The patch of the Gleimia protein "Bacterial sensory transduction regulator" that this 80-residue minibinder covers is mixed: exposed strands with greasy and aromatic side chains, bordered by helix and loop residues that carry charge. The structures and binding outcomes below all come from computation, and nothing was measured, so whether any of these designs really binds is unknown.

Target: MHLHCVENTDEIQKVTFERISEQLTVLDAKLEIDAEHHTALARINDVPFQFNFTSGDKFLSIRAIWESGLEKDASKMAHLFTAADSWNREKYFPTVYIEWTGETAHVVADYIVGVEAGLDNAQLLENISAAVSTGIDALQFMAHVVSTIKSM
Starting binder: QRILEGVYIRVRVHEDMIRVHVADEERGSFLIVMEYSDEEEMRKELKEELKKYFPDISEEELEELVDRIMELIEELIEEQ

This is the structural model for those sequences.
């Protein structure tokens, strides 16, 4: 008999970048931790994701980020903001919003999970997986819109 | 210039998580995430986050923006 006593449930523990990194190995992804800036980055399924803790570490933000290449232009930005609002009206998460980086628009799909009480490993992986899948869907929606804007 | 004339605010509440999406076509948009708590703590957190995005906001306009956001939060909490 070579069965090992495997713990069937992980304990609820504080969520840390180290634990996130461990779960990302299930997704064949590597987390690059920037302790100086309290942020971490990973490329997951060819999409850049940023991990941050917010509101006194009560929440984990998992952001899919896409540099759209659209420059600031009032007409184009109105279309972009309308599309983000359309997504946000139909989907509970992630939240889609637009950030300026210099003169161009970055599209952010931001998945938020409460972590104040901690998560076990199954919960952490489930939330990371949901953030990845829904973030990619949101960015694909926005990329289609941006393609249409650029042909205008 | 009056910031309130140019901004769109959407608030969502899920359990005790509050998401405040603030959008302005000139400044872009951002998301504030906070826990529902006592009013003084929530106002403090909102002010800190809003100042990051609106660094030139006057104290009077900041208070007005926070009041508007708090009204939306309280309405949504009462609806639950």
């Amino acid at each position: 008999m070579h069965l090992h006593c495997v713990e069937n449930t992980d304990e609820i523990q504080k969520v840390t970048f180290e634990r996130i990194s461990e779960q990302l190995t299930v997704l064949d992804a590597k987390l690059e931790i920037d302790a100086e800036h309290h942020t971490a980055l990973a490329r997951i399924n060819d999409v850049p994701f940023q991990f941050n803790f917010t509101s006194g570490d009560k929440f984990l933000s998992i952001r899919a980020i896409w540099e759209s290449g659209l420059e600031k232009d009032a007409s184009k930005m109105a279309h972009l903001f309308t599309a983000a609002d359309s997504w946000n009206r139909e989907k509970y998460f992630p939240t889609v919003y637009i950030e300026w980086t210099g003169e161009t628009a970055h599209v952010v799909a931001d998945y938020i999970v409460g972590v104040e009480a901690g998560l076990d490993n199954a919960q952490l992986l489930e939330n990371i997986s949901a953030a990845v899948s829904t973030g990619i869907d949101a960015l694909q929606f926005m990329a289609h819109v941006v393609s249409t804007i650029k042909s205008m | 210039q009056r910031i309130l004339e140019g901004v769109y605010i959407r608030v969502r509440v899920h359990e005790d998580m509050i998401r405040v999406h603030v959008a302005d076509e000139e400044r872009g948009s951002f998301l504030i995430v906070m826990e529902y708590s006592d009013e003084e703590e929530m106002r403090k957190e909102l002010k800190e986050e809003l100042k990051k995005y609106f660094p030139d906001i006057s104290e009077e306009e900041l208070e007005e923006l926070v009041d508007r956001i708090m009204e939306l939060i309280e309405e949504l909490i009462e609806e639950q």

On the target, strand residues F59, T95, Y97 and I112 form the greasy middle. Helix residues F81, D85, N88 and R89 lie to one side, and K58 and E116 add charge at another edge. The starting binder covered this with three strands. M17, L31 and V33 packed on the greasy middle, R10 paired with target D85, and E35 paired with target K58. Each mutant below is compared with the working design, the best found up to that point.

### Trial 1: E26Q + L31F

This mutant changed a loop residue and a strand 3 residue of the binder, and was expected to be a much weaker binder, so the working design stayed put. E26 had used its backbone to hydrogen-bond target K72 and W100, while L31 packed on T95, Y97, D110 and I112. The model gave no reliable placement for the mutant, so its new contacts can't be read. Phenylalanine's extra bulk may not have suited L31's crowded spot.

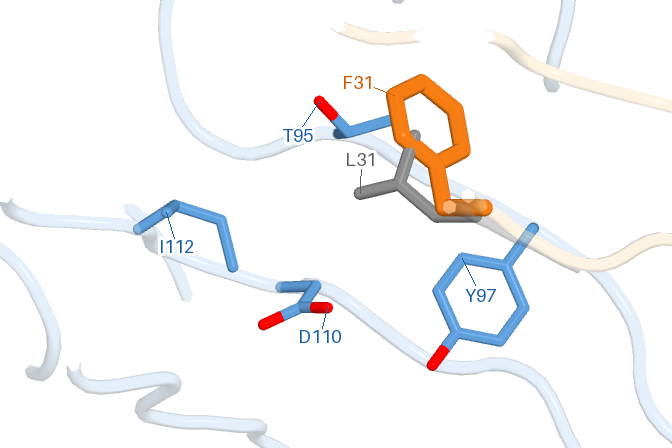
Close-up of L31F, with the old side chain in gray, the new one in orange and target residues T95, Y97, D110 and I112 in blue. Throughout, dashed lines are the polar contacts of just the one model drawn; only those that persist from model to model count as bonds in the text.

### Trial 2: R10Q + F30Y + E45H

With changes in strand 1, strand 3 and helix 1, this mutant was expected to be a much weaker binder and was not kept. R10 had formed a salt bridge with target D85, despite sitting near the like-charged R89. E45 had hydrogen-bonded and packed against S55, and F30 only brushed Y97. The modelled complex was too uncertain to show what replaced these contacts. One likely factor is that neutral glutamine cannot pair its charge with D85.

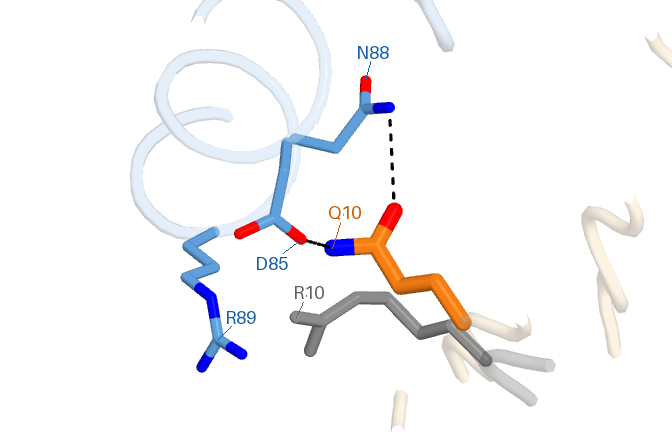
Close-up of R10Q beside target residues D85, N88 and R89.

### Trial 3: M17A + E25R + E26D

This mutant, altered in strand 2 and the loop after it, was expected to be a much weaker binder, leaving the working design unchanged. M17 had packed on target F59 and I112, E25 had made only light contact with F81 and W100, and E26 had its backbone bonds to K72 and W100. No dependable pose came out. Alanine is probably too small to fill methionine's place, though the loop changes could share the blame.

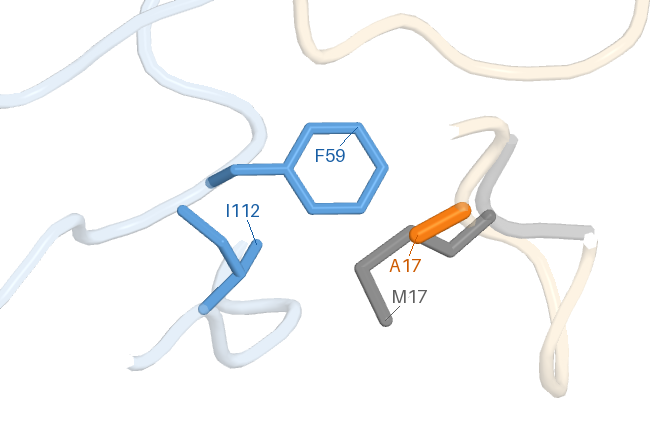
Close-up of M17A beside target residues F59 and I112.

### Trial 4: R27G + L31P + E45R

Here two strand 3 residues and one helix 1 residue changed, and the mutant was expected to be a much weaker binder. It was dropped. R27 had lightly touched W100, L31 had packed across T95, Y97, D110 and I112, and E45 had bonded to S55. The prediction did not converge on a believable complex. Proline tends to disrupt strands, which may be why L31P was poorly tolerated.

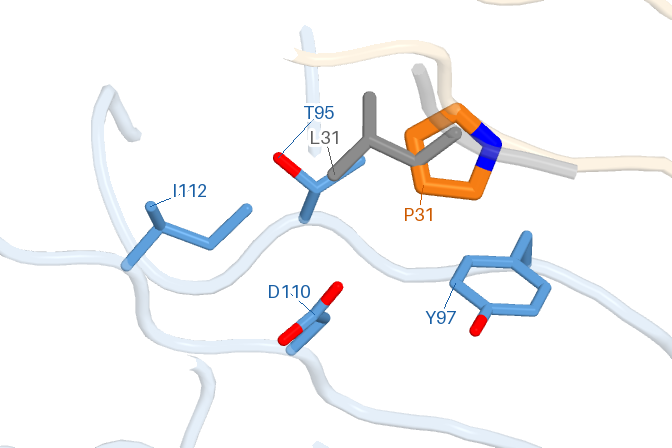
Close-up of L31P beside target residues T95, Y97, D110 and I112.

### Trial 5: M17I + R19K

Both changes sat in strand 2, and the mutant was expected to be a weaker binder, so it was not carried forward. I17 still packed on F59 but lost I112, and the unchanged L31 lost I112 too. K19 kept R19's hydrogen bond to the backbone of Y92 and its packing there, but not the bond to T95. The thinner greasy contact around I112 is a plausible cause, though the two changes can't be separated.

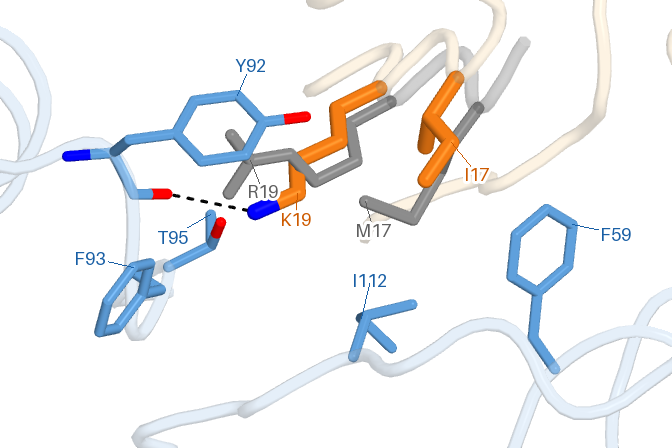
Close-up of M17I and R19K beside target residues F59, Y92, F93, T95 and I112.

### Trial 6: R19L + E35K

This mutant changed strand 2 and strand 3, was expected to be a stronger binder, and became the new working design. L19 gave up R19's hydrogen bonds to Y92 and T95 and packed on I112 instead. K35 still packed on K58 and F59, but swapped E35's salt bridge with K58 for one with E116. That swap probably helped by removing the like-charge clash between E35 and E116, although R19L may have contributed.

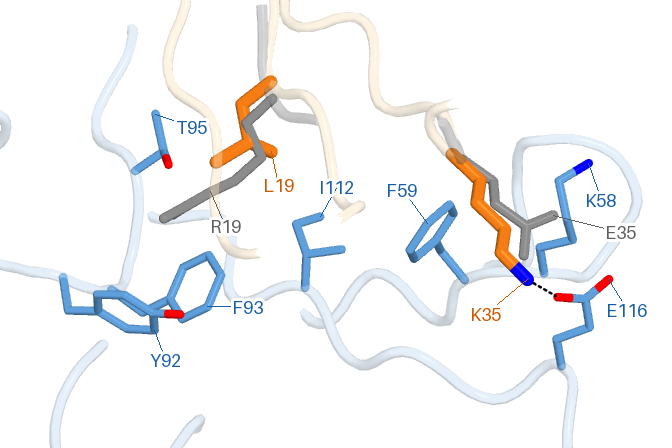
Close-up of R19L and E35K beside target residues K58, F59, Y92, F93, T95, I112 and E116.

### Trial 7: E26M + S29V + F30I

Three neighbors in the loop and strand 3 changed, and the mutant was expected to be a much weaker binder; the working design stood. S29 had bonded to target I98 through both its backbone and its side chain, E26 had its backbone bonds to K72 and W100, and F30 barely met Y97. The model offered no trustworthy pose. Valine has no polar group to replace the serine side chain's bond, which may be part of the story.

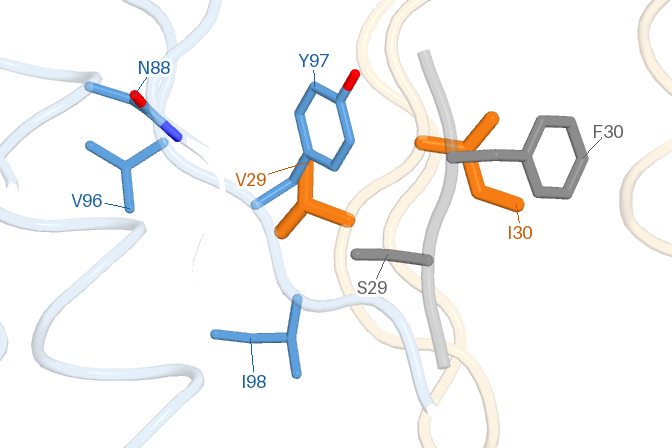
Close-up of S29V and F30I beside target residues N88, V96, Y97 and I98.

### Trial 8: M17V + E25F + K35D

This mutant, changed in strand 2, the loop and strand 3, was expected to be a weaker binder and was set aside. F25 gained a good deal, packing on K72, D73, A74 and M77. But V17 kept only F59 of M17's contacts with F59, F93 and I112, and D35 traded the E116 salt bridge for one with K58. Putting a negative charge back near E116 likely cost something that the new aromatic contacts did not repay.

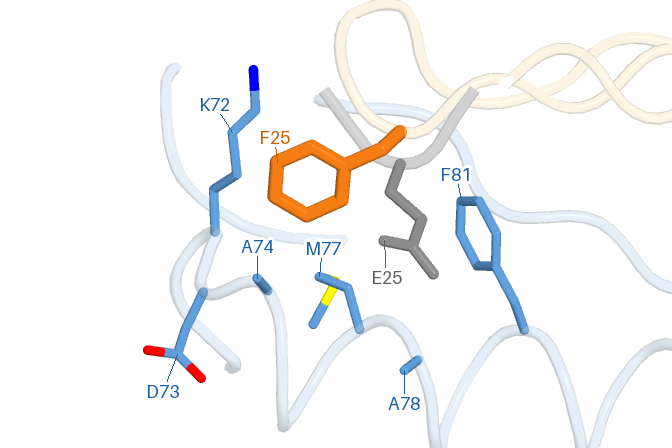
Close-up of E25F beside target residues K72, D73, A74, M77, A78 and F81.

### Trial 9: L19K + S29Q

With one change in strand 2 and one in strand 3, this mutant was expected to bind about as well as the working design, which was kept. K19 hydrogen-bonded to the backbone of Y92 and to T95, but gave up L19's packing on I112. Q29 kept both of S29's bonds to I98 and added packing on F81, Y97 and I98. Polar gains and a greasy loss may simply have balanced.

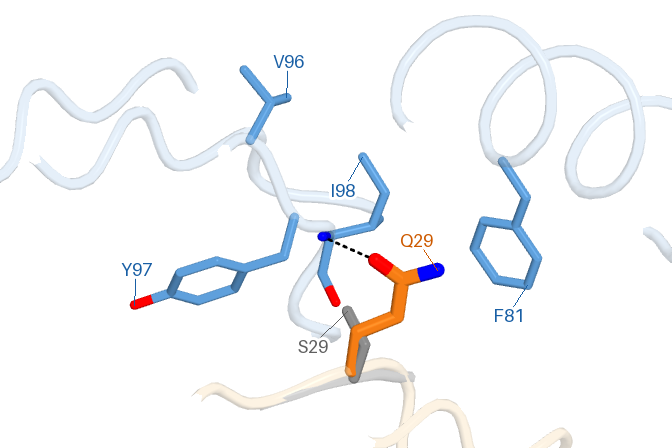
Close-up of S29Q beside target residues F81, V96, Y97 and I98.

### Trial 10: M17I + E25A + K35P

This mutant changed strand 2, the loop and strand 3, and was expected to be a much weaker binder, so nothing was carried forward. M17 had packed on F59, F93 and I112, E25 on F81, and K35 on K58 and F59 with a salt bridge to E116. The resulting pose was too unsure to interpret. Proline carries no charge to pair with E116, a probable part of the loss.

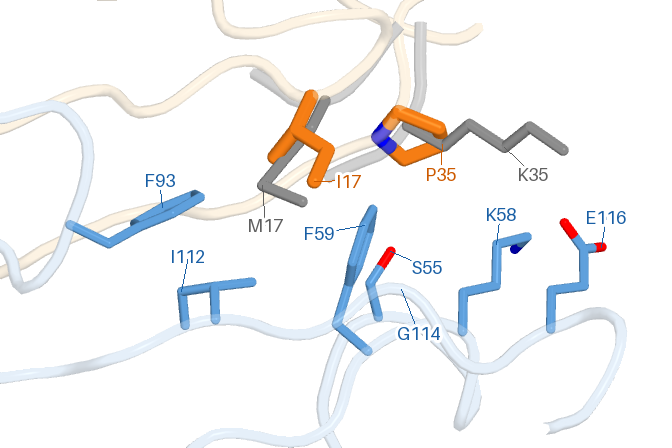
Close-up of M17I and K35P beside target residues S55, K58, F59, F93, I112, G114 and E116.

### Trial 11: H14I + M34Y

One change fell in strand 1 and one in strand 3, and the mutant was expected to be a much weaker binder. The working design remained. Oddly, I14 kept H14's packing on Y92 and added F93, while Y34 touched S55 and F59 as lightly as M34 had. The unchanged E45 lost its hydrogen bond to S55, but that seems a small loss for so large a drop. The contacts don't really explain it.

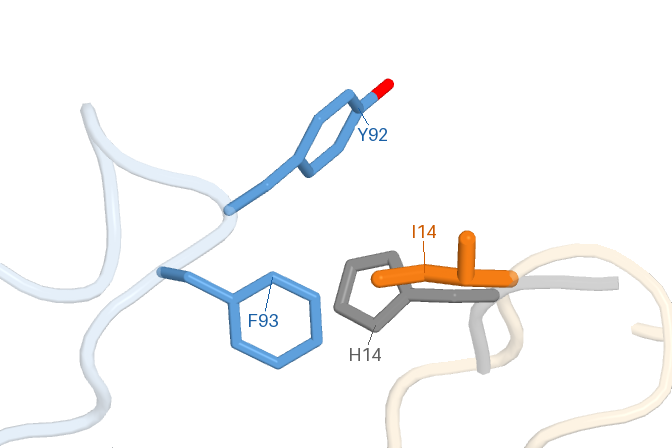
Close-up of H14I beside target residues Y92 and F93.

### Trial 12: R10K + L19M + V33I

This mutant made one fairly conservative change in each of the three strands, was expected to be a weaker binder, and was not adopted. K10 kept the salt bridge with D85, and I33 kept V33's packing on F59 and I112. M19, however, lost L19's packing on I112 and only grazed T95. That lost greasy contact is the clearest candidate, but not a proven one.

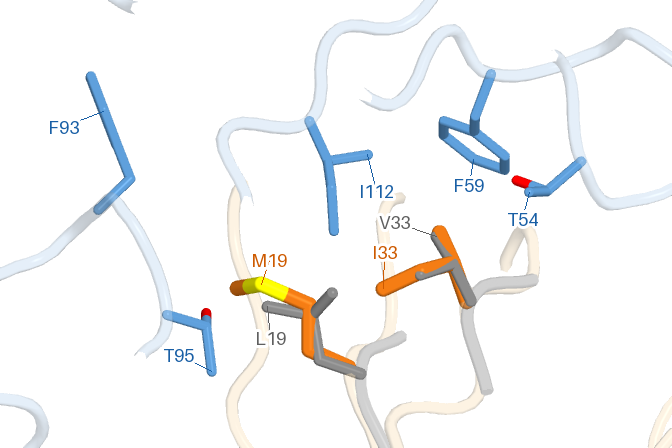
Close-up of L19M and V33I beside target residues T54, F59, F93, T95 and I112.

### Trial 13: M17W + L19Y + H21N

All three changes lined strand 2, and the mutant was expected to be a much weaker binder, so the working design held. M17 had packed on F59, F93 and I112, L19 on I112, and H21 on Y97. No usable pose emerged to show the new contacts. Two bulky aromatic residues side by side may have been too large for this part of the interface.

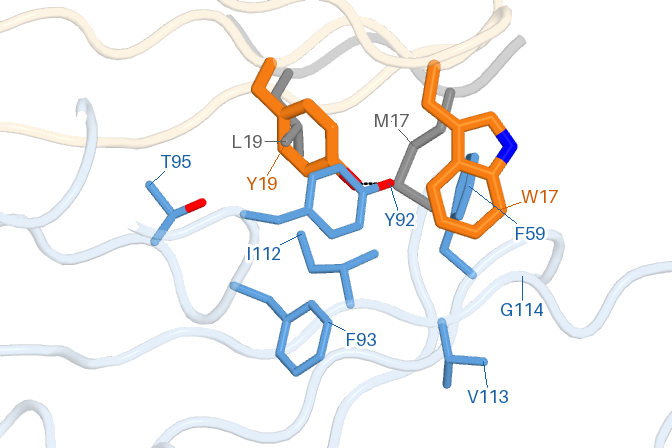
Close-up of M17W and L19Y beside target residues F59, Y92, F93, T95, I112, V113 and G114.

### Trial 14: D24S + E25K + K35M

This mutant changed the end of strand 2, the loop and strand 3. It was expected to be a much weaker binder and was discarded. S24 and K25 met F81 much as D24 and E25 had. M35 still packed on F59 but lost K58 and the salt bridge with E116. Uncharged methionine cannot replace that pairing, which probably mattered.

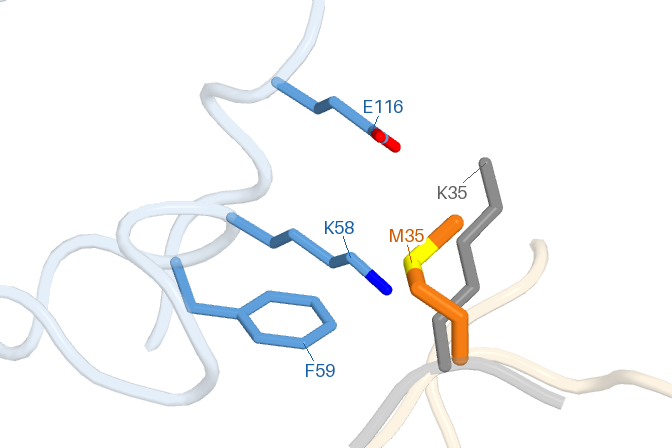
Close-up of K35M beside target residues K58, F59 and E116.

### Trial 15: L19K + H21V + S29Q

This mutant repeated the L19K + S29Q pair from trial 9 and added H21V in strand 2. It was expected to be a much stronger binder and became the working design. K19 bonded to the Y92 backbone and T95 while also packing on I112, and Q29 again covered F81, Y97 and I98. Since the pair alone had made no real difference, H21V appears to be what tipped the balance in this setting. The contacts don't show why: V21 only skimmed T95, whereas H21 had packed on Y97.

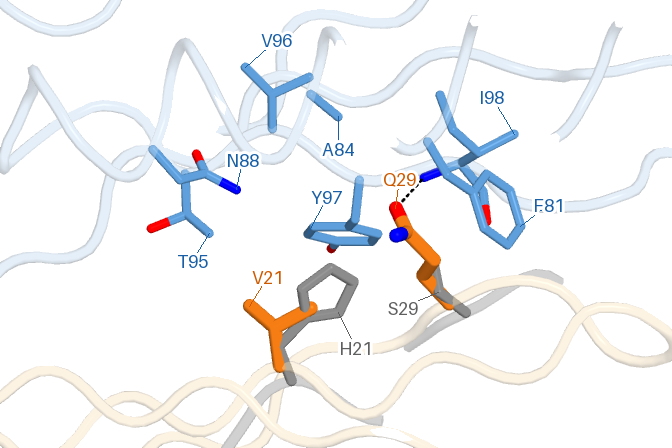
Close-up of H21V and S29Q beside target residues F81, A84, N88, T95, V96, Y97 and I98.

### Trial 16: E25Y + Q29S

Changed in the loop and strand 3, this mutant was expected to be about as strong a binder as the working design, which was retained. Y25 packed on F81, which E25 had barely met. S29 kept the bonds to I98 but lost Q29's packing on Y97 and I98. Elsewhere, Y8 and R10 gained contacts and K19 lost I112. Gains and losses may have offset each other.

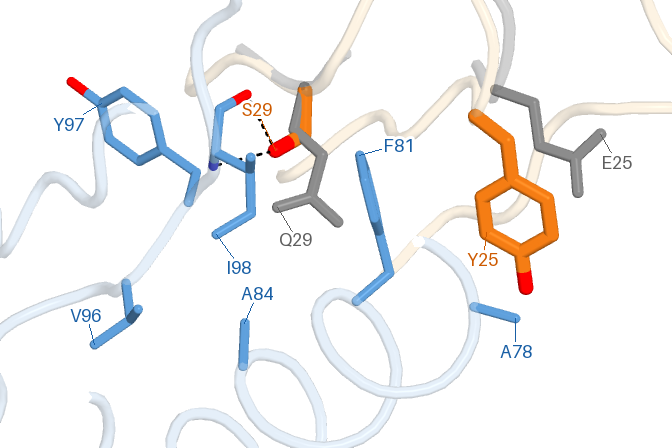
Close-up of E25Y and Q29S beside target residues A78, F81, A84, V96, Y97 and I98.

### Trial 17: R12K + E25P + Q29S

This mutant, changed in strand 1, the loop and strand 3, was expected to be neither a stronger nor a weaker binder, and was not carried forward. K12 hydrogen-bonded to the backbone of N88, P25 made only light contact with K72 and W100, and S29 again kept its I98 bonds while losing packing on Y97 and I98. The shorter serine reaches less of the target, but contacts gained by Y8 and R10 may have compensated.

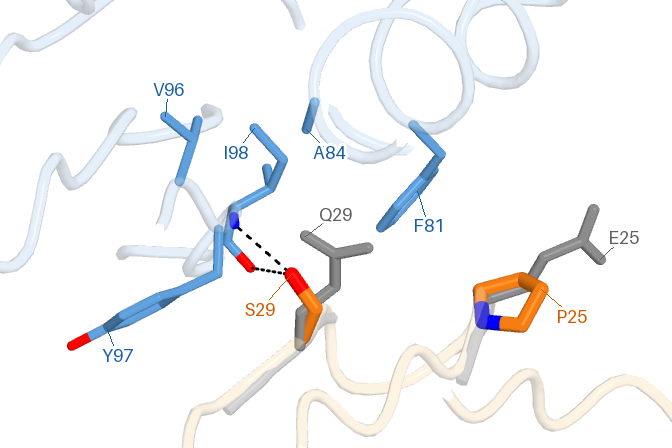
Close-up of E25P and Q29S beside target residues F81, A84, V96, Y97 and I98.

### Trial 18: R27N + G28A + L31V

Three strand 3 residues changed, and this mutant was expected to be a much weaker binder, so the working design stayed. N27 gained a hydrogen bond to K72, and A28 still made light contact with I98 and W100. V31 kept Y97 but lost T95, D110 and I112, and E26's backbone bond to W100 disappeared. Valine is smaller than leucine and probably left the greasy middle underfilled.

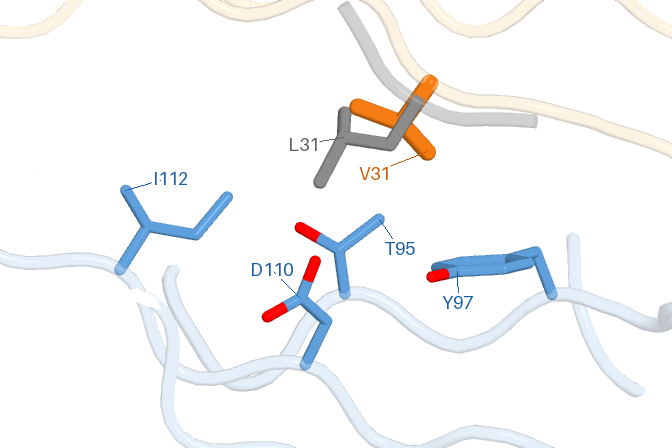
Close-up of L31V beside target residues T95, Y97, D110 and I112.

### Trial 19: A23T + Y53N + L72R

This mutant changed strand 2 and both helices, was expected to be a stronger binder, and was carried forward. T23 packed on F81, where A23 had made no steady contact in the working design. N53 and R72, like the residues they replaced, had no steady contact with the target. The larger threonine side chain may have helped at F81, but the three changes weren't tested apart.

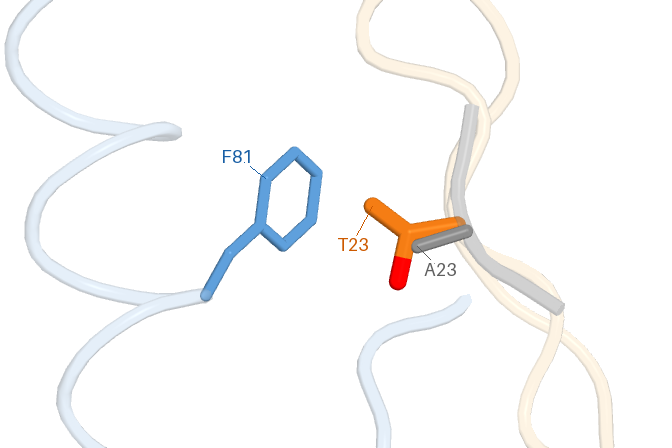
Close-up of A23T beside target residue F81.

### The final design and what this target wants

The last mutant was the best overall, and was expected to be a much stronger binder than the starting design.

Final binder: QRILEGVYIRVRVHEDMIKVVVTDEERGQFLIVMKYSDEEEMRKELKEELKKNFPDISEEELEELVDRIMERIEELIEEQ

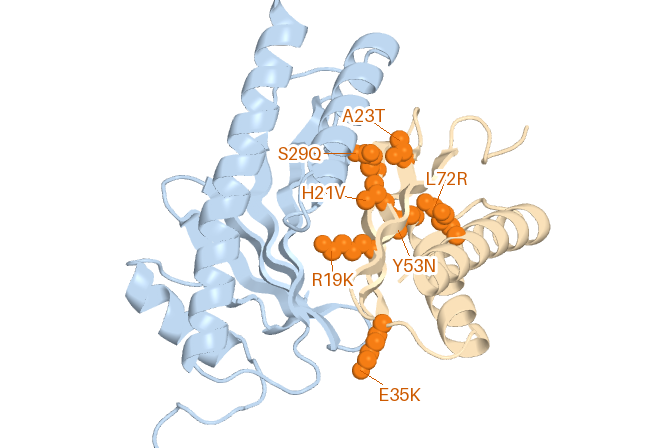
The whole final complex, with the target in pale blue, the binder in pale orange and the side chains that differ from the start as orange spheres.

For the greasy middle (F59, T95, Y97 and I112), the predictions favor keeping leucine at binder position 31 and methionine at 17. Phenylalanine, proline and valine at 31, and alanine, isoleucine, valine and tryptophan at 17, all came in weaker mutants, though always with other changes. V33 also packs here, and its one replacement, isoleucine, kept the same contacts.

Near E116, they favor a positive side chain at 35. Lysine arrived with a gain, while aspartate, methionine and proline came with losses. R10 should keep its charge for D85, but charge alone may not be enough, since R10K also sat in a weaker mutant.

At 19, lysine can combine polar bonds to Y92 and T95 with packing on I112. Leucine also served, while methionine and tyrosine came with losses. Valine at 21 has the best-isolated benefit, even though its contacts don't explain it. At 29, a polar side chain that bonds to I98 looks sensible: glutamine covers more surface, but serine was predicted to do about as well in combination. Threonine at 23 is a reasonable way to meet F81.

What to avoid, on these predictions, is proline within strand 3, negative charge facing E116, and casual changes at E26, H14 or R27, whose replacements all appeared in much weaker mutants, although none was tested alone.